Antibody Fv variants against NIF3

The target was NGG1p interacting factor NIF3, with the sequence: MLKLIYYVPDENLEDTKNAVFAAGAGGIGEYTNCAWQVLGTGQFKPQEGADPHIGEVGKLEQVEEWRVEILVPDEKAVEVAKALKESHPYEEPAFEFIQLLDIEV

The starting Fv, numbered sequentially along each chain, was: VH: EVQLVQSGAEVKKPGESLKISCKGSGYDFTVSWSGWVRQMPGKGLEWMGIIFPVASIIRYSPSFQGQVTISADKSITTAYLQWSSLKASDTAMYYCARALGGSGGKLEYWGQGTLVTVSS VL: DIVMTQTPLSSPVTLGQPASISCRSSQSLVERGGQNRLSWLQQRPGQPPRLLIYKASNRASGVPDRFSGSGAGTDFTLKISRVEAEDVGVYYCMQGLSHTYTFGGGTKVEIK

Predicted structure:
Amino acid sequence: MLKLIYYVPDENLEDTKNAVFAAGAGGIGEYTNCAWQVLGTGQFKPQEGADPHIGEVGKLEQVEEWRVEILVPDEKAVEVAKALKESHPYEEPAFEFIQLLDIEV
Amino acid sequence: EVQLVQSGAEVKKPGESLKISCKGSGYDFTVSWSGWVRQMPGKGLEWMGIIFPVASIIRYSPSFQGQVTISADKSITTAYLQWSSLKASDTAMYYCARALGGSGGKLEYWGQGTLVTVSS
Amino acid sequence: DIVMTQTPLSSPVTLGQPASISCRSSQSLVERGGQNRLSWLQQRPGQPPRLLIYKASNRASGVPDRFSGSGAGTDFTLKISRVEAEDVGVYYCMQGLSHTYTFGGGTKVEIK
């Protein structure tokens, strides 16, 4: 079981969640569309030699965005990542998968 | 090898319904945006709307909201544009296009167009 | 709504000479990652549109290097360094923020 973590602007939050759910994310037992999200502030400061398509060099940039967390079966990871990248407003969206331990209690 | 093949030209009368199609092949249709663009005779391009088939996400241009229906059939990799009641002003060329990844206006692949003529 | 304004409306050019097309948007096309969400399309007579340039300056696959895009924010330019007979057609700029598209009015390029 994996945890998908990604970041998205408010206007694209529901579309991206629905895209990853349809690709196989967000199932927990008999529940579907399971997600957790928090509104936050992302920041970065471009420097000399940064990607030439990124902001103003030397200026701290701050953006309002949602962090979204959704469980993903291992076998669905590629399909979910593809759906996220295609539905996301950014060409290079920030996202990661975290491997979860299976702890039997 | 990516191909978008549209249905043939249509000649219709005002008030008739119509559904035109765009079949995509050579790519994963279900996780690709399919868009519709109108070009009226002698005019420029107008965006109508797009669909993301796997999640049935549909976004319409405000000018076309409520005027047309966009849909898709994943099993035959086909997108549709549909009118319930045609008007003479719907006479145009209609293109489908595949949008690639994220925002950024990358409409890289286009169908051949479907000419729709609506005359009384 | 973002309005896209192209100039000139018509650009007759002598074969082998340069052409330059301007596009202005009513608001910045810079996304939060610094990328300009501006594309250029070519429509040859009787053909569907073709992608030439995306992200303001990136040539699409198979597009000759005589086509170049420049600009940022609200002001963008498409240049054809040496116009060939096959370049006749209408050129459109397009913004694609958040999967909502707006086209410029088009610029007709024709041989003198």
């Amino acid at each position: 079981m994996l945890k998908l973590i990604y970041y998205v602007p408010d206007e694209n939050l529901e579309d991206t969640k629905n895209a990853v759910f349809a690709a196989g994310a967000g199932g927990i037992g008999e529940y579907t569309n399971c997600a957790w999200q928090v509104l936050g502030t992302g920041q970065f400061k471009p420097q000399e030699g940064a990607d030439p398509h990124i902001g103003e060099v030397g200026k701290l940039e701050q953006v309002e965005e949602w962090r979204v967390e959704i469980l993903v079966p291992d076998e669905k990871a590629v399909e979910v990542a593809k759906a996220l990248k295609e539905s996301h407003p950014y060409e290079e969206p920030a996202f990661e998968f975290i491997q979860l331990l299976d702890i039997e209690v | 090898e990516v191909q978008l093949v549209q249905s043939g030209a249509e000649v219709k009368k005002p008030g008739e319904s119509l559904k035109i199609s765009c079949k995509g092949s050579g790519y994963d249709f279900t996780v690709s945006w399919s868009g519709w663009v109108r070009q009226m005779p002698g005019k420029g391009l107008e965006w109508m709307g797009i669909i993301f088939p796997v999640a049935s996400i549909i976004r319409y241009s405000p000018s076309f909201q409520g005027q047309v229906t966009i849909s898709a059939d994943k099993s035959i990799t086909t997108a549709y544009l549909q009118w319930s009641s045609l008007k003479a002003s719907d006479t145009a060329m209609y293109y489908c296009a595949r949008a690639l990844g994220g925002s950024g206006g990358k409409l890289e692949y286009w169908g051949q167009g479907t000419l729709v003529t609506v005359s009384s | 709504d973002i309005v896209m304004t192209q100039t000139p409306l018509s650009s007759p050019v002598t074969l082998g000479q340069p052409a330059s097309i301007s596009c202005r948007s009513s608001q910045s096309l810079v996304e939060r990652g610094g990328q300009n969400r501006l594309s250029w399309l070519q429509q040859r007579p009787g053909q569907p549109p073709r992608l030439l340039i995306y992200k303001a300056s990136n040539r699409a696959s198979g597009v000759p290097d005589r086509f170049s895009g420049s600009g940022a924010g609200t002001d963008f330019t498409l240049k054809i360094s040496r116009v060939e007979a096959e370049d006749v057609g209408v050129y459109y700029c397009m913004q694609g923020l958040s999967h909502t598209y707006t086209f410029g009015g088009g610029t007709k390029v024709e041989i003198k």

All structures and effects here were computed rather than measured, with each effect judged by how one predicted interface scored against another.

The first candidate, heavy I57R + light H99T, scored below the starting sequence. Heavy I57 had rested against target D15, while light H99 had only grazed target E86, S87 and H88. The candidate could not be placed reliably on the target, so contacts did not explain the drop.

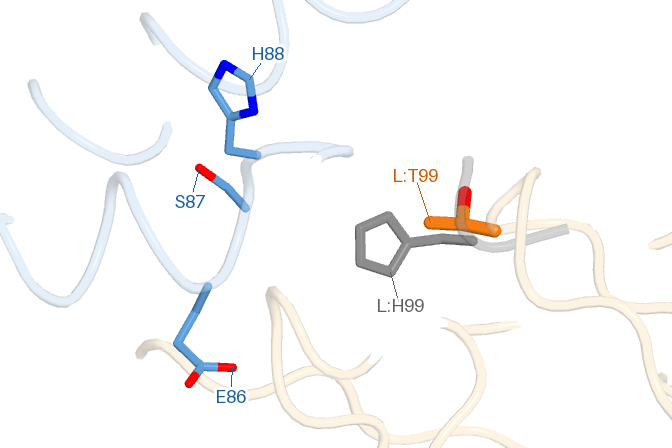
Light H99T, with the candidate laid onto the earlier pose, showing the old side chain in gray, the new one in orange and target E86, S87 and H88 in blue. Dashes in these pictures mark polar contacts in a single prediction; the text goes by what most predictions agree on, which may be fewer bonds.

Heavy D28T + heavy I57P weakened the modelled interaction. Threonine could not keep the salt bridge from heavy D28 to target K82, and proline may have distorted CDR-H2, but there was no trustworthy pose in which to check either explanation.

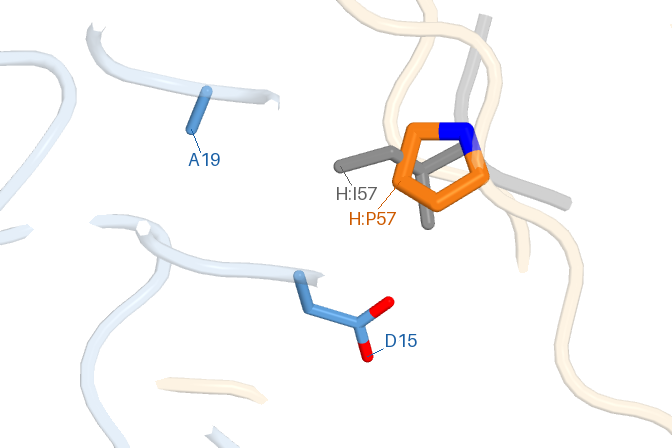
Heavy I57P beside target D15 and A19.

Heavy V31F + heavy K106Y scored above the start and became the parent sequence. In CDR-H1, valine had touched target K82 and A83, and the larger phenylalanine also reached A23 and E79. Heavy 106 made no steady contact before or after, although heavy S103 gained a hydrogen bond to the backbone of target S87. Wider coverage of the target helices plausibly helped, but neither mutation was tested alone.

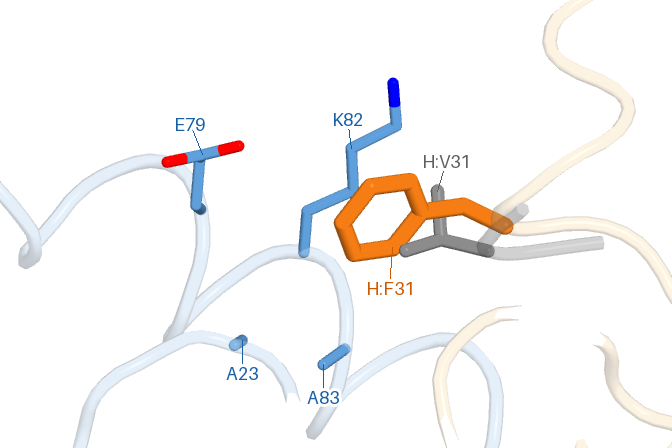
Heavy V31F with target A23, E79, K82 and A83.

With light Q35Y, the modelled interaction got stronger, and the mutation was kept. This CDR-L1 glutamine had hydrogen-bonded to target H53. Tyrosine instead lay against target P52, E91 and E92 and hydrogen-bonded to E92. Target E91 also gained a salt bridge with light R37, a hydrogen bond from its backbone to light E31 and contact with heavy Y106, suggesting a better hold on this acidic loop.

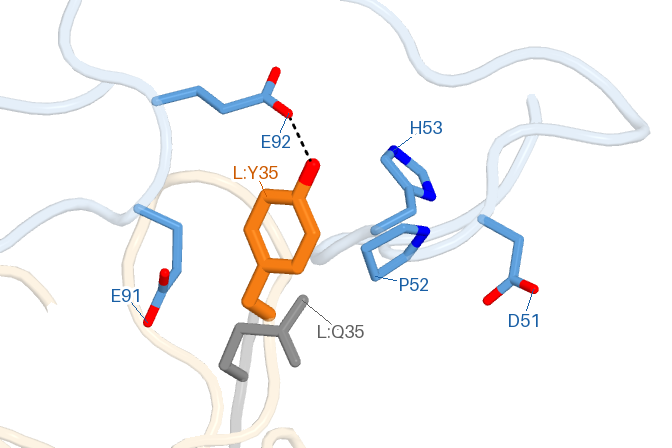
Light Q35Y among target D51, P52, H53, E91 and E92.

Light E31K scored below the parent sequence. Glutamate had leaned on target Y90 and hydrogen-bonded to the backbone of E91, whereas lysine merely brushed target E11 and I54. Some heavy-chain contacts went too. A lysine side chain cannot accept a hydrogen bond, which probably contributed.

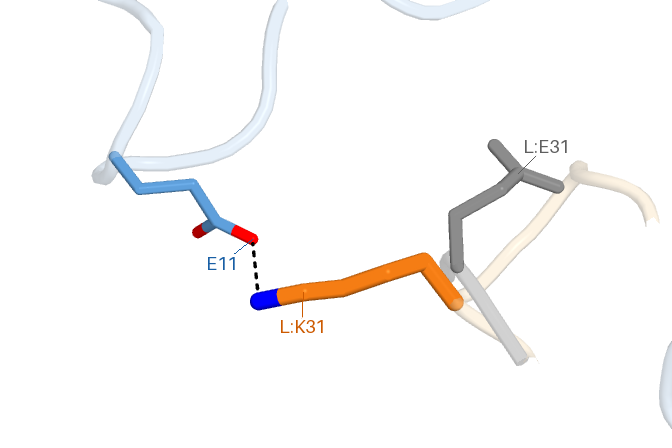
Light E31K near target E11, with the old binder laid onto the new pose.

Heavy V54L made the modelled interaction much stronger and was carried forward. Both side chains sat against target A22 from CDR-H2. Heavy I57 gained contact with target A19, while heavy F31, S103 and Y106 lost contacts. Leucine may have filled the space over this alanine-rich helix better, though the contacts hardly accounted for so large a gain.

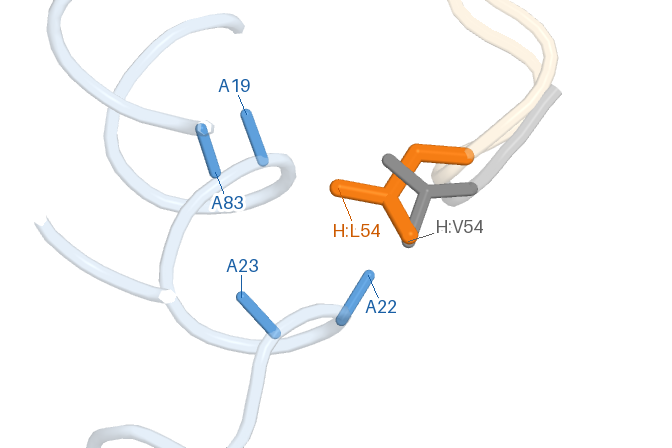
Heavy V54L with target A19, A22, A23 and A83.

Heavy I57L + light Y35V scored below the parent sequence. Heavy L57 still met target D15 but no longer A19. Light V35, with neither ring nor hydroxyl, lost the hydrogen bond to target E92 and scarcely reached E91. Either loss could have been responsible.

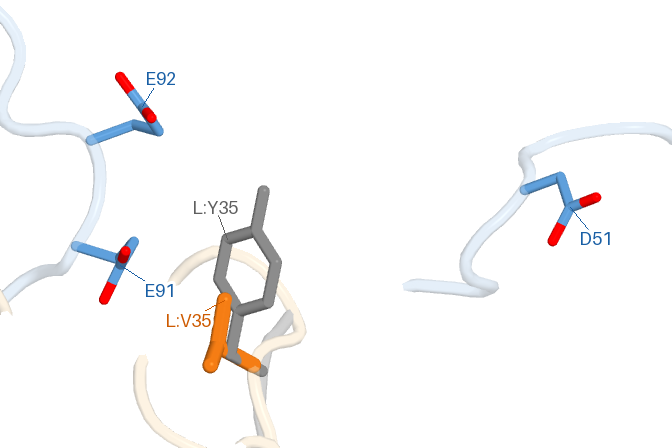
Light Y35V with target D51, E91 and E92.

The modelled interaction got weaker with heavy L54G. Lacking a side chain, glycine kept only a trace of leucine's contact with target A22, consistent with a need for nonpolar bulk there. Heavy F31 traded target K82 for A22 and A23, and heavy D28 lost its salt bridge.

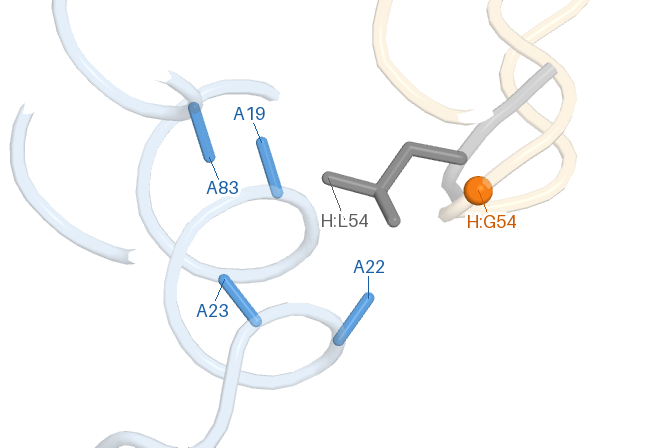
Heavy L54G beside target A19, A22, A23 and A83.

Heavy A55F scored far below the parent sequence. Alanine had sat against target N18, whereas phenylalanine met target A19 and A83 in a shifted pose. Despite new contacts elsewhere, heavy D28 lost its salt bridge and heavy F31 left target K82 and A83. The original arrangement apparently had no room for a ring here.

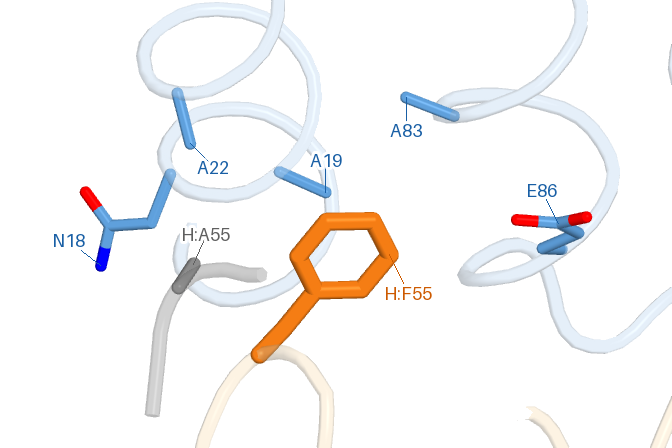
Heavy A55F among target N18, A19, A22, A83 and E86.

Light E31D weakened the modelled interaction. Aspartate preserved the charge and the hydrogen bond to the backbone of target E91, but lost contact with Y90. The salt bridge from light R37 and the contact of heavy I57 with target A19 also disappeared. Side-chain reach therefore seemed to matter.

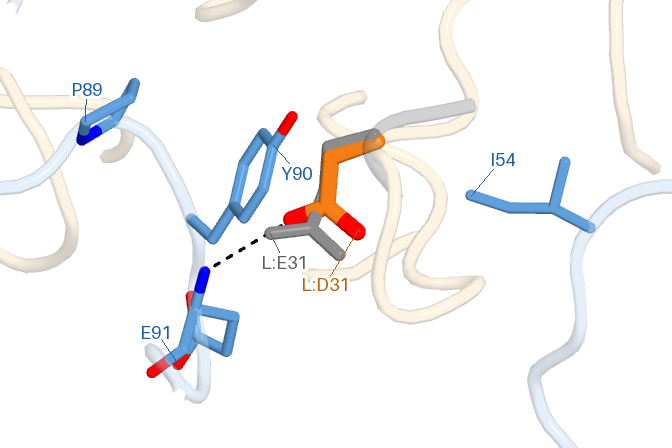
Light E31D with target I54, P89, Y90 and E91.

Heavy W33Y + heavy F52Y + light G34A left the modelled interaction much weaker. Heavy Y33 touched target S87 but lacked tryptophan's hydrogen bond to the backbone of E86. Heavy Y52 kept target E86 and exchanged S87 for A19, while light 34 remained marginal. Light E31 and Y35 also lost their hydrogen bonds, and no single mutation could be blamed.

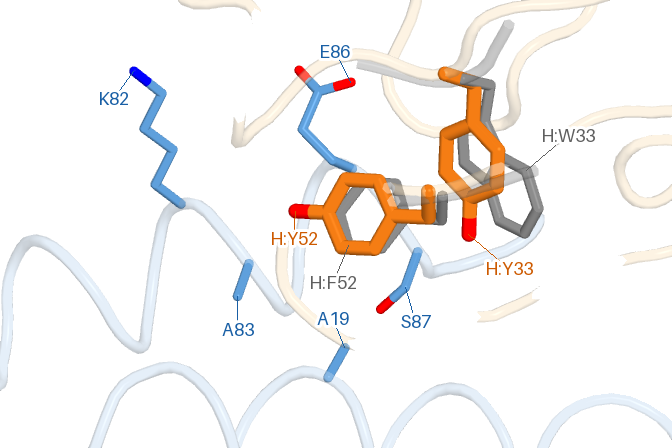
Heavy F52Y + heavy W33Y with target A19, K82, A83, E86 and S87.

Heavy F52A scored far below the parent sequence. The ring had covered target E86 and S87, and alanine made no lasting contact. This single mutation suggested that the broad phenylalanine surface against the end of the helix was a main support of the interface.

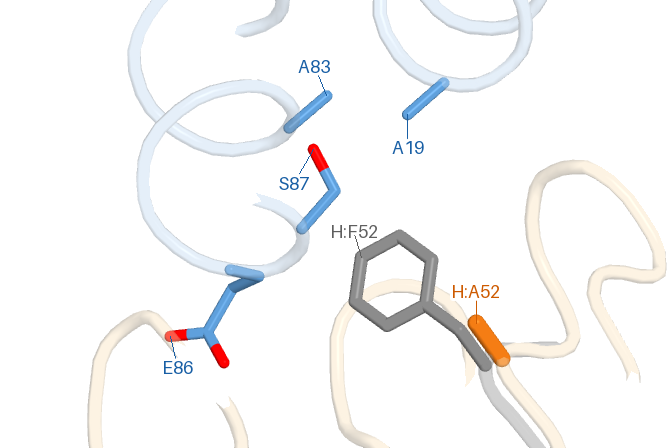
Heavy F52A beside target A19, A83, E86 and S87.

With heavy L54Y, the modelled interaction got weaker. Tyrosine reached target A23 as well as A22, but heavy D28 parted from target K82, heavy I57 from A19 and light H99 from S87. Since glycine and valine also scored below leucine, the site seemed to suit a nonpolar side chain of about leucine's size.

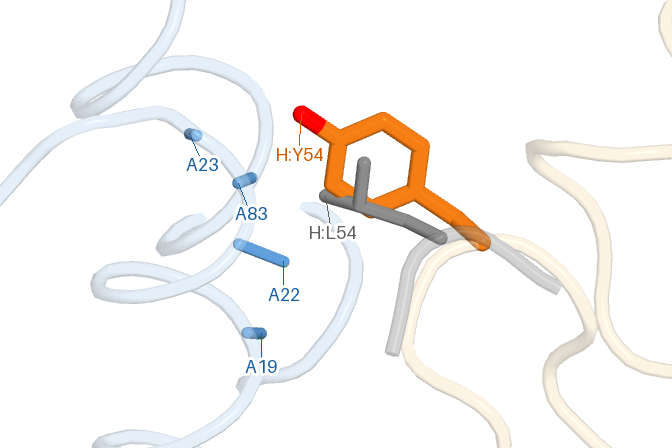
Heavy L54Y with target A19, A22, A23 and A83.

Heavy S103G + light S98N + light H99F scored above the parent sequence and replaced it. In CDR-H3, serine had rested on target P89 and Y90, whereas glycine made backbone-to-backbone hydrogen bonds with H88 and P89. Neighbouring heavy G102 bonded to target E91. In CDR-L3, N98 turned faint contact with target E11 and N12 into hydrogen bonds, and F99 covered target H88 as well as S87. Glycine's flexibility, the longer amide and the larger ring may all have helped, but their shares were not separated.

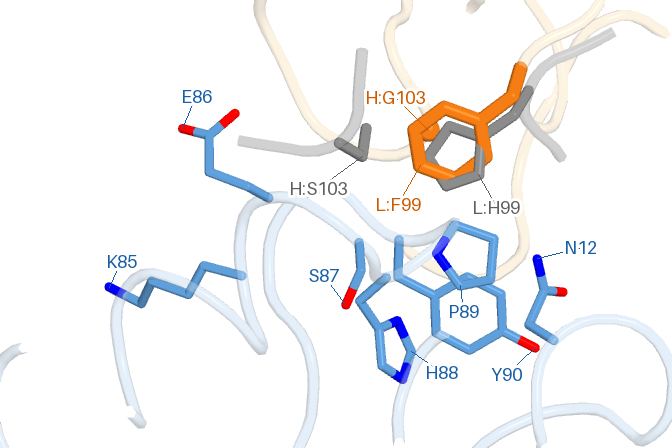
Light H99F + heavy S103G with target N12 and K85 through Y90.

Heavy G103Y + light V30H weakened the modelled interaction. Heavy Y103 lay against target E91 but gave up glycine's backbone bonds. Light H30 exchanged valine's contact with target I54 for hydrogen bonds to the backbone of P52 and H53. Heavy G102, light E31 and light Y35 lost their bonds to the acidic loop, and the losses presumably outweighed the gains.

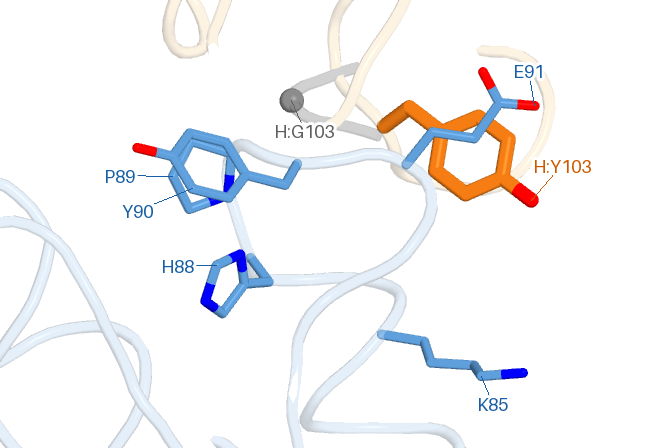
Heavy G103Y among target K85, H88, P89, Y90 and E91.

Heavy W33Y + heavy G103I + light R37T scored far below the parent sequence. Heavy Y33 lost the hydrogen bond to target E86, heavy I103 kept the backbone bond to target P89 but not H88, and the short, neutral light T37 could not form a salt bridge with target E91. Any of these may have contributed.

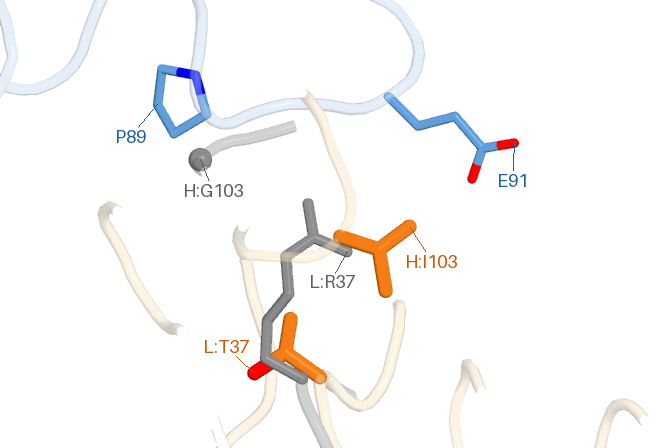
Heavy G103I + light R37T near target P89 and E91, with the old binder laid onto the new pose.

Light E31F scored about level with the parent sequence and was not kept. Phenylalanine lay against target P89 and Y90 without glutamate's hydrogen bond to E91, and light Y35, R37 and K55 lost contacts with the acidic loop. Nonpolar contact may have offset those losses, so a negative charge appeared dispensable here.

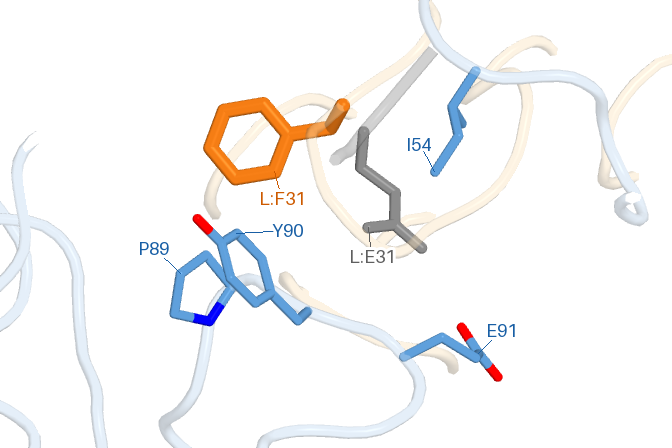
Light E31F with target I54, P89, Y90 and E91.

The best candidate overall combined heavy V31F + V54L + S103G + K106Y with light Q35Y + S98N + H99F. It scored far above the start, and its interface was predicted with confidence. Its sequence was: VH: EVQLVQSGAEVKKPGESLKISCKGSGYDFTFSWSGWVRQMPGKGLEWMGIIFPLASIIRYSPSFQGQVTISADKSITTAYLQWSSLKASDTAMYYCARALGGGGGYLEYWGQGTLVTVSS VL: DIVMTQTPLSSPVTLGQPASISCRSSQSLVERGGYNRLSWLQQRPGQPPRLLIYKASNRASGVPDRFSGSGAGTDFTLKISRVEAEDVGVYYCMQGLNFTYTFGGGTKVEIK

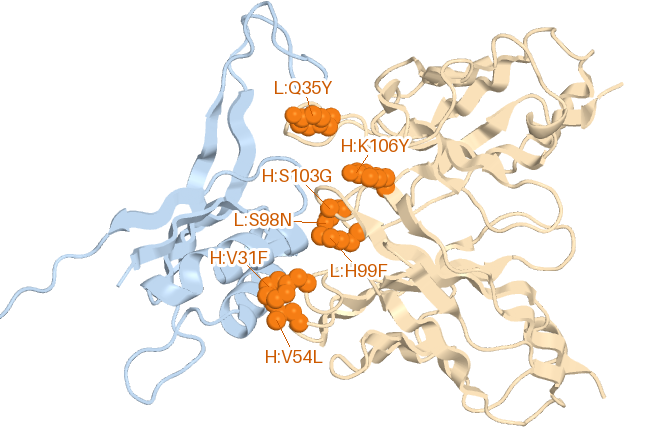
The whole final complex, with the target in pale blue, the binder in pale orange and side chains that differ from the start as orange spheres.

Over the target helices, the predictions favored nonpolar side chains of fitting size: phenylalanine at heavy 52 against target A19 and E86, leucine at heavy 54 against A22 and A23, and a small residue at heavy 55. Heavy D28, F31, W33 and I57 completed this face, though their support came only from combined mutations.

Along the target loop from H88 to E92, the predictions favored tyrosine at light 35 and a light 31 side chain able to reach Y90, either glutamate or phenylalanine. The basic light R37 and K55 paired with target E91. Heavy G103, light N98 and light F99 were favored as a group, supplying backbone hydrogen bonds, an amide for target E11 and N12, and a ring over S87 and H88.

The predictions argued most strongly against alanine at heavy 52, phenylalanine at heavy 55 and the combinations containing heavy W33Y. They also disfavored glycine or tyrosine at heavy 54, lysine or aspartate at light 31, and the combinations that replaced heavy I57 or put bulk at heavy 103.